# A helical minibinder against a Sphingomonas DUF1318 protein

The starting design is a 63-residue minibinder with three helices, set against a mostly helical surface of a DUF1318 domain-containing protein from Sphingomonas. All structures and effects on binding here come from computer prediction, with none measured in a laboratory.

Target sequence: MRRALLLAAGAVALLAGPAPAQNSPVIAAARLAGQVGERYDGFLGTVQPQGGIVRSATDGVNIRRRTLYARFAAQRGVSPAEVGITAGCTLLARVQVGEAYLLSDNVWRRRQPGESAPVPSYCTGG

Starting binder: MSPEAYRALDMLLRAFDEEYDRALEEARRRGEEPPSEEELSERTFRVVLQKHPEPFVIYVRGR

Predicted complex (target, then binder):
């Protein structure tokens, strides 16, 4: 166990989460709590209505993703929605055991122990 | 989407998040107000494309 990284506890109040440099600590904690999860359309969703910092952080992620999808779509001559669904394939592949996710049937689920990542069958690149 | 597009999106998503977090941390360290989401996205996109131009080369050659 690599608990020494967690024992950087001298600043525990600020950076208690694992490698949060990639994402806001708020989002990392919200994923673990099942408050947010990846959607099939490439956007982060809140499992239940959220206010405050969780909502703000989720909105920030989605603004960045919308910008990326739009620019990639323009370069490929496709719609941003199509790019979002394609990105959803790679994002759903990252869903960890216990984390929430939303598929196209609009049902929130949690990945269970022993299950593969929730990558839809249409996500095979051909 | 082609397999190349899928890999390119995966790499861009990772790189974009990394550069975004770095830019925010830099602003915090300098005691500056964080840039707007639009400004951060534009800066990050520019840096990511400079570091990882290969994901976009396919579009230019694929005429």
């Amino acid at each position: 166990m690599r608990r020494a990284l967690l024992l950087a506890a001298g600043a525990v109040a600020l950076l208690a989460g694992p490698a949060p440099a990639q994402n806001s600590p708020v989002i990392a904690a919200a994923r673990l709590a099942g408050q947010v999860g990846e959607r099939y359309d490439g956007f982060l969703g809140t499992v239940q209505p959220q206010g405050g910092i969780v909502r703000s952080a989720t909105d920030g992620v989605n603004i960045r993703r919308r910008t990326l999808y739009a620019r990639f779509a323009a370069q490929r001559g496709v719609s941003p929605a199509e790019v979002g669904i394609t990105a959803g394939c790679t994002l759903l592949a990252r869903v960890q055991v216990g984390e929430a996710y939303l598929l196209s049937d609009n049902v929130w689920r949690r990945r269970q122990p022993g299950e593969s990542a929730p990558v839809p069958s249409y996500c095979t690149g051909g | 989407m082609s397999p190349e597009a899928y890999r390119a999106l995966d790499m861009l998503l990772r790189a974009f998040d990394e550069e975004y977090d770095r830019a925010l941390e830099e602003a915090r360290r300098r005691g500056e107000e964080p840039p707007s989401e639009e400004e951060l996205s534009e800066r990050t996109f520019r840096v990511v494309l400079q570091k990882h131009p290969e994901p976009f080369v396919i579009y230019v050659r694929g005429r």

The binder's first helix supplies most of the interface. Its A8, L9, L12 and L13 cover a largely nonpolar target patch that includes L68, F72, V83, A87 and L91, while its D10 and D17 form salt bridges with target R94 and R64. From the second helix, F45 lies against target L68 and R71. From the third, F56 meets target Q75, and Y59 meets F72 and R76. Each mutant is made from the working design, the best one so far, and compared with it.

## Y6→V

Predicted outcome for Y6→V: little change in affinity. The tyrosine, in the first helix, rests on target T86 and C89, whereas the shorter valine reaches only T86. The ring's extra reach seems to add little in this pose, and the edit is not kept.

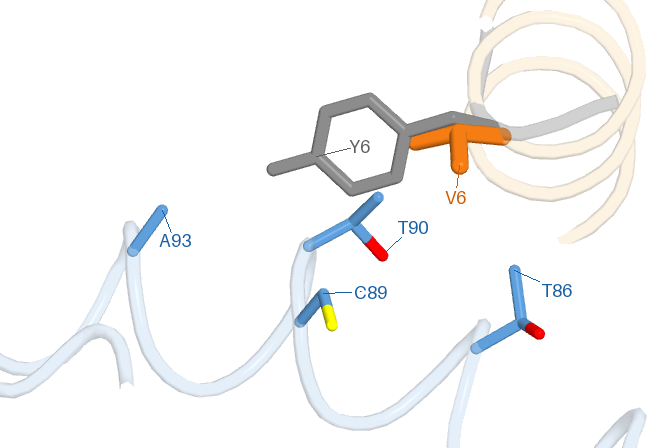
Y6→V beside target T86, C89, T90 and A93, with the old side chain gray, the new one orange and target residues blue. Only one of the repeated predictions is pictured each time, with dashes for its possible hydrogen bonds; the discussion ignores those that don't recur across predictions.

## D17→S

With D17→S, the binder is predicted to hold the target less firmly. The aspartate pairs with target R64 from farther along the first helix. Serine is shorter and uncharged, so the loss of that salt bridge is a likely cause, although the mutant cannot be placed reliably enough to tell. D17 stays.

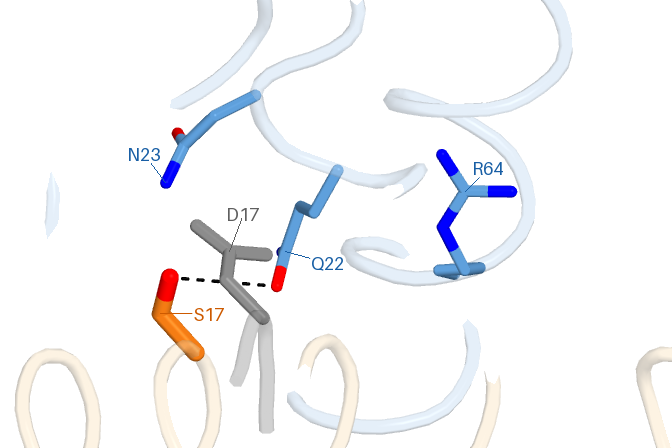
D17→S with target Q22, N23 and R64.

## F56→H

Carrying F56→H, the binder is expected to bind much like the working design. The phenylalanine leans on target Q75, and the smaller, more polar histidine finds no lasting partner. That contact appears to contribute little, and the working design is unchanged.

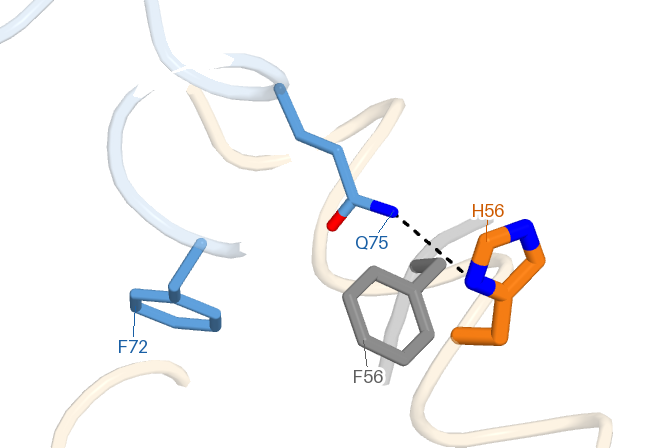
F56→H with target F72 and Q75.

## A8→M and F56→Y

Computed result for A8→M with F56→Y: about the same affinity. Methionine at position 8 touches target F72, as alanine does, so its length brings no new partner. Tyrosine at 56 lets go of Q75, as histidine does. The two effects cannot be separated, and neither edit is carried forward.

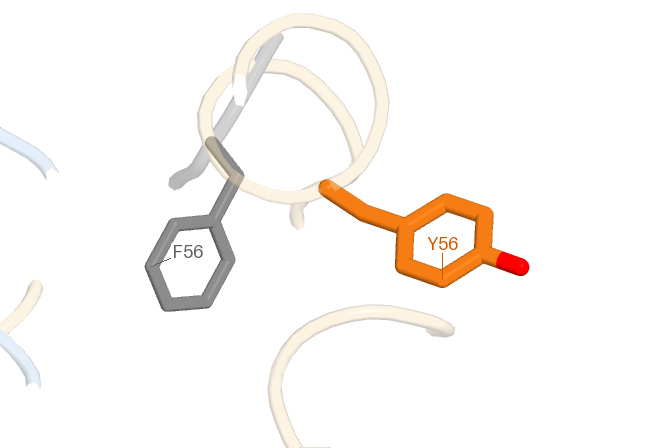
F56→Y with the old binder laid onto the new pose and no target residue close enough to draw.

## D17→L

With D17→L, the modelled hold on the target weakens. Leucine is close to aspartate in size but offers no charge to target R64, and the model gives no dependable pose. Since a small polar residue and a hydrophobic one both fall short here, the negative charge is probably what counts. The aspartate is retained.

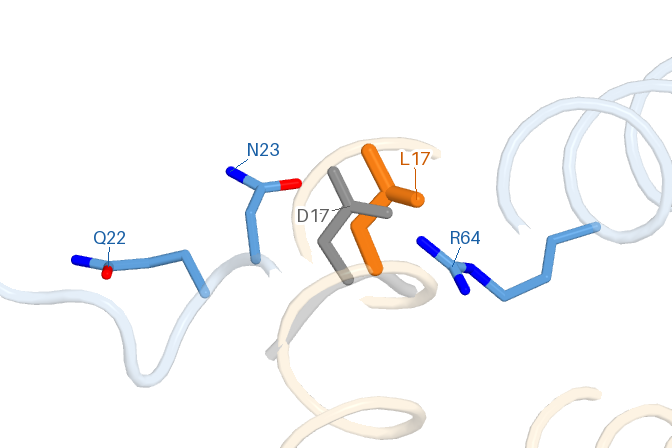
D17→L near target Q22, N23 and R64.

## D10→R

Carrying D10→R, the binder is predicted to bind worse than the working design. D10 sits against target T90 and engages R94 through both a salt bridge and a hydrogen bond involving the backbone. The mutant's placement is uncertain, but swapping that attraction for a bulky positive side chain beside R94 plausibly explains the loss. D10 remains.

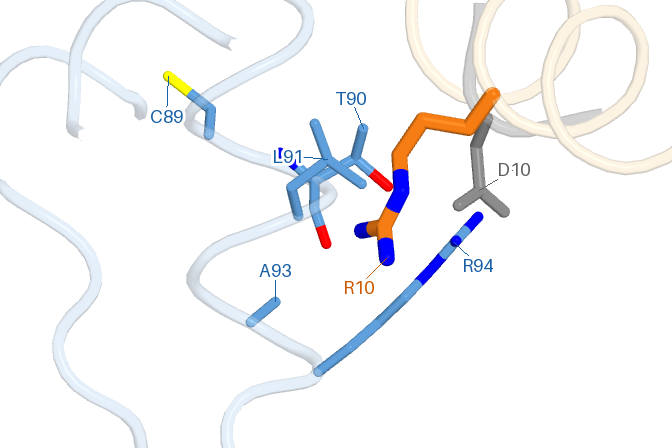
D10→R with target C89, T90, L91, A93 and R94.

## L9→Y

Predicted outcome for L9→Y: roughly unchanged affinity. The leucine nestles among target F72, V83, T86 and A87. Tyrosine keeps all of these except V83, and the binder shifts. Binder L13 trades target L68 for T90, F45 reaches F72 and V60 reaches T86, while R14 and D21 stop resting on R94 and N23. The larger ring seems to be accommodated by a rearrangement with no net benefit, so leucine stays.

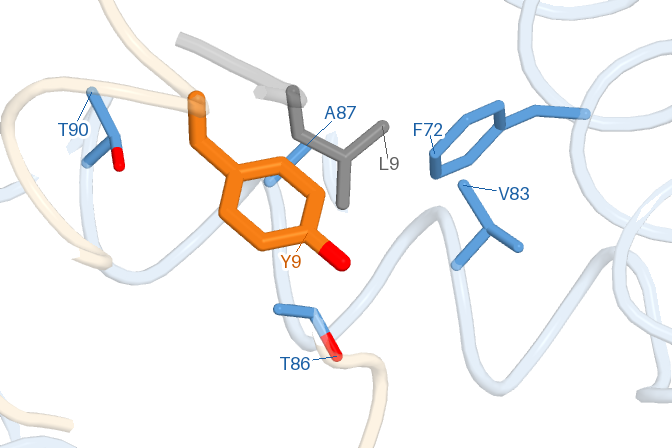
L9→Y among target F72, V83, T86, A87 and T90.

## D21→Y

With D21→Y, the binder is expected to hold the target about as firmly. The aspartate, in the first helix, hydrogen-bonds to the backbone of target N23. Tyrosine gives up that bond and lies against A21 and N23. Elsewhere, binder Y6 gains a hydrogen bond to the backbone of target C123 and E42 meets R71, but F16 leaves R64. The exchanges appear to balance, and the edit is set aside.

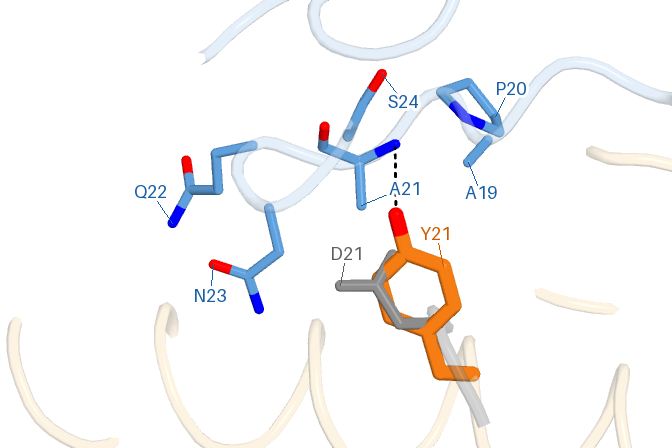
D21→Y along the target stretch from A19 to S24.

## R14→K

Carrying R14→K, the binder is modelled as binding much like the working design. R14 lies against target R94 despite their like charges. Lysine only grazes R94, and binder Y6 picks up target G125. Because lysine is also positive, this mutant leaves open whether removing the charge would help. R14 is kept.

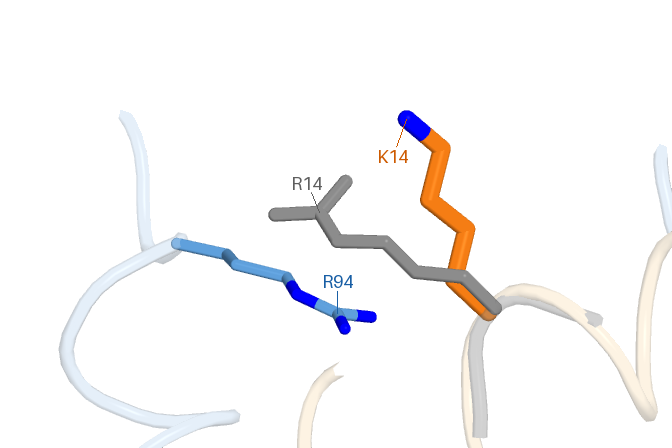
R14→K next to target R94.

## Y59→E

Computed result for Y59→E: no clear change in affinity. The tyrosine spans target F72 and R76. Glutamate could in principle pair with that arginine, but it merely brushes Q75, and binder F16 loses touch with R64. The contacts do not explain why giving up the ring costs so little. The working design keeps Y59.

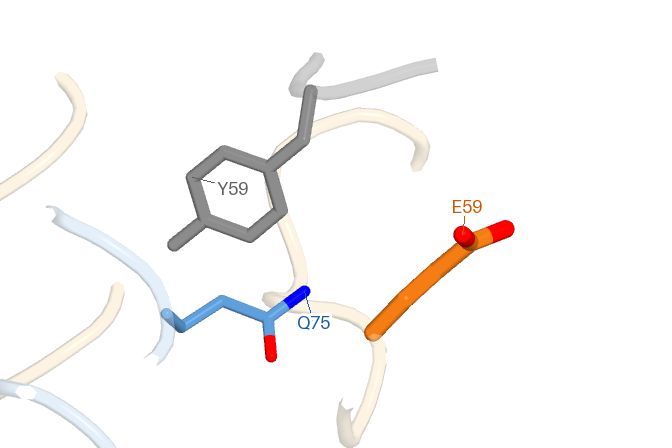
Y59→E near target Q75, with the old binder laid onto the new pose.

## G62→A

With G62→A, the binder is predicted to hold the target far more firmly. The glycine, in the C-terminal loop, has no steady partner. In the mutant the pose shifts, and both A62 and Y59 form backbone hydrogen bonds with target R76. Binder F45 gains target F72 and Y6 gains C123, while L9 leaves V83, L12 leaves L68 and D21 no longer rests on N23.

Alanine allows fewer backbone conformations than glycine, so it may settle the tail in a shape that suits R76. This mutant becomes the working design.

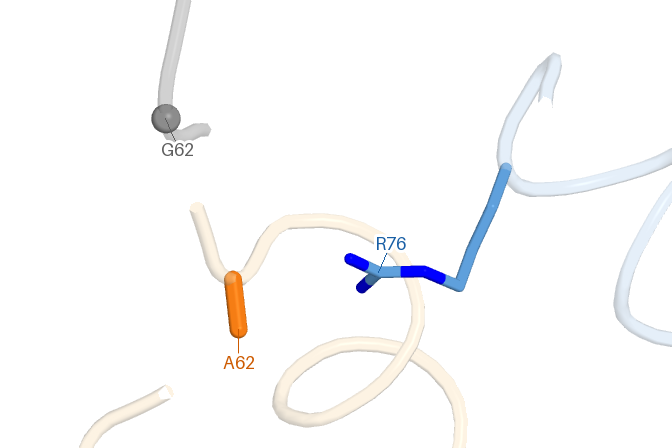
G62→A beside target R76, with the old binder laid onto the new pose.

## F45→Y

Carrying F45→Y, the binder is predicted to bind better than the working design. Either ring, projecting from the second helix, lies against target L68, R71 and F72. The added hydroxyl may suit the polar surroundings of R71, but no new hydrogen bond appears, so the contacts leave the gain unexplained. Y45 is carried forward alongside A62.

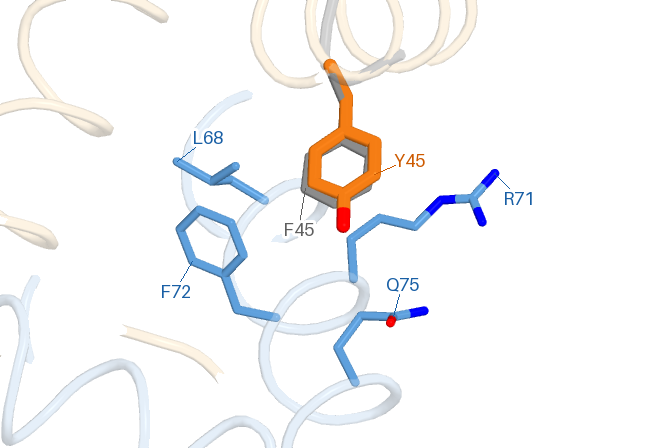
F45→Y against target L68, R71, F72 and Q75.

## A27→R

Predicted outcome for A27→R: a large loss of affinity. Neither residue at this first-helix position makes steady contact with the target, yet the pose shifts. Binder Y59 and A62 lose their hydrogen bonds to target R76 and Y45 leaves F72, while L9 and L13 regain V83 and L68.

Much of what arrives with G62→A is thus undone, which supports the importance of the R76 bonds. The long, charged side chain may act indirectly, by disturbing the binder's own helix packing. A27 stays.

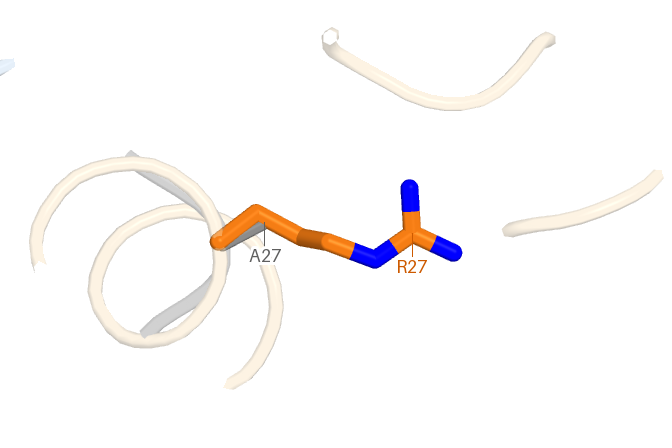
A27→R with the old binder laid onto the new pose and no target residue close enough to draw.

## E37→I and V60→I

With E37→I and V60→I, the modelled hold on the target strengthens. In the second helix, E37 touches target G60 and I63, whereas isoleucine lies on I63 and R64. In the third, binder V60 touches target Q75, and the larger isoleucine also reaches R76.

Nonpolar side chains plausibly fit well against I63 and the hydrocarbon stems of the arginines. Neither edit is tested alone, so the credit belongs to the pair, and both join the working design.

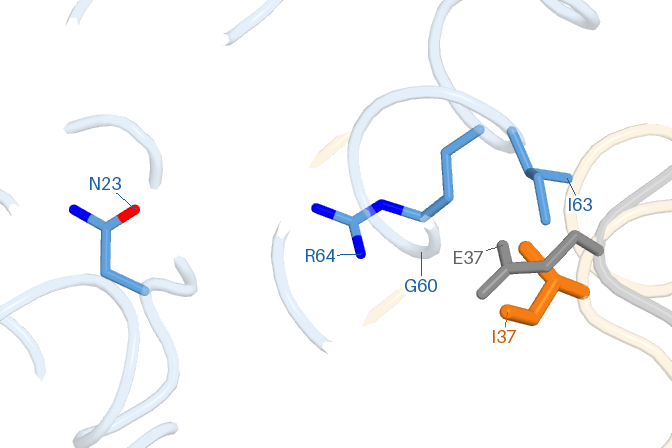
E37→I with target N23, G60, I63 and R64.

## S41→R

Carrying S41→R, the binder is expected to bind far worse than the working design. The small serine, in the second helix, sits against target T67, and the arginine mutant has no trustworthy pose. Arginine may be too large for the space, and it would put positive charge near target R64 and R71. Serine is retained.

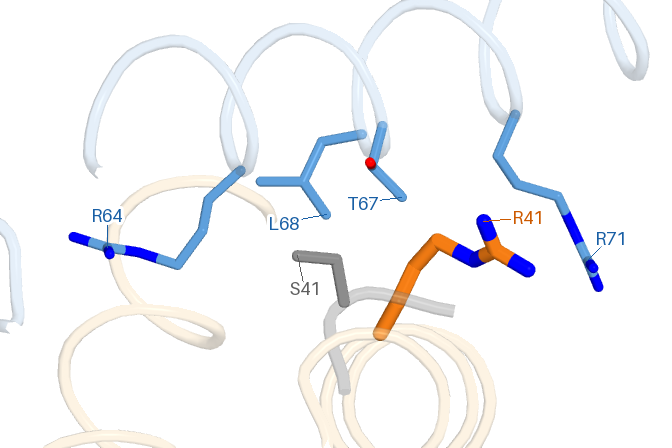
S41→R among target R64, T67, L68 and R71.

## R28→N

Computed result for R28→N: a large drop in affinity. Neither side chain at this first-helix position has a steady target partner, so the contacts offer no explanation. Asparagine favors helices less than arginine does and might unsettle the fold. The edit is not kept.

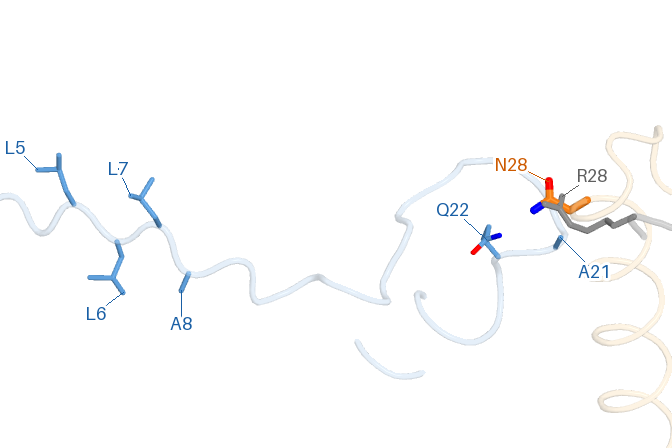
R28→N with target L5 to A8, A21 and Q22.

## What the target wants from a binder

The best design carries E37→I, F45→Y, V60→I and G62→A. It is predicted to bind far better than the starting design, and its interface is modelled with confidence.

Final binder: MSPEAYRALDMLLRAFDEEYDRALEEARRRGEEPPSIEELSERTYRVVLQKHPEPFVIYIRAR

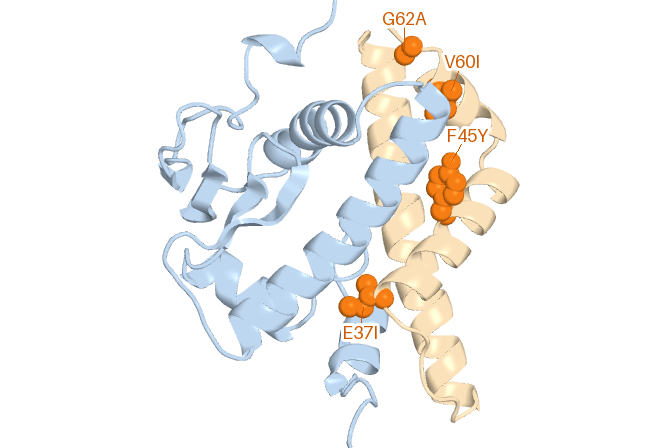
The whole final complex, with the target pale blue, the binder pale orange and side chains that differ from the start as orange spheres.

The predictions favor hydrophobic and aromatic cover over target L68 and F72, supplied by binder L9, L12, F16, Y45, F56 and Y59. Tyrosine is preferred to phenylalanine at 45, and isoleucines at 37 and 60, as a pair, extend the packing to target R64 and R76. They also favor alanine over glycine at 62, with backbone hydrogen bonds from positions 59 and 62 to R76.

The target's arginines appear to call for acidic partners. Binder D10 pairs with R94, and E42 pairs with R71 in the final model. Aspartate is also preferred at 17, although its early salt bridge to R64 is absent from the final pose. Position 41, against T67, seems best kept small.

The predictions argue against arginine at binder positions 10, 27 and 41, serine or leucine at 17, and asparagine at 28. Positions 27 and 28 deserve care even though they lie off the interface. The edits tried at 6, 8, 9, 14, 21, 56 and 59 make little predicted difference, but only the starting design is tested for that tolerance.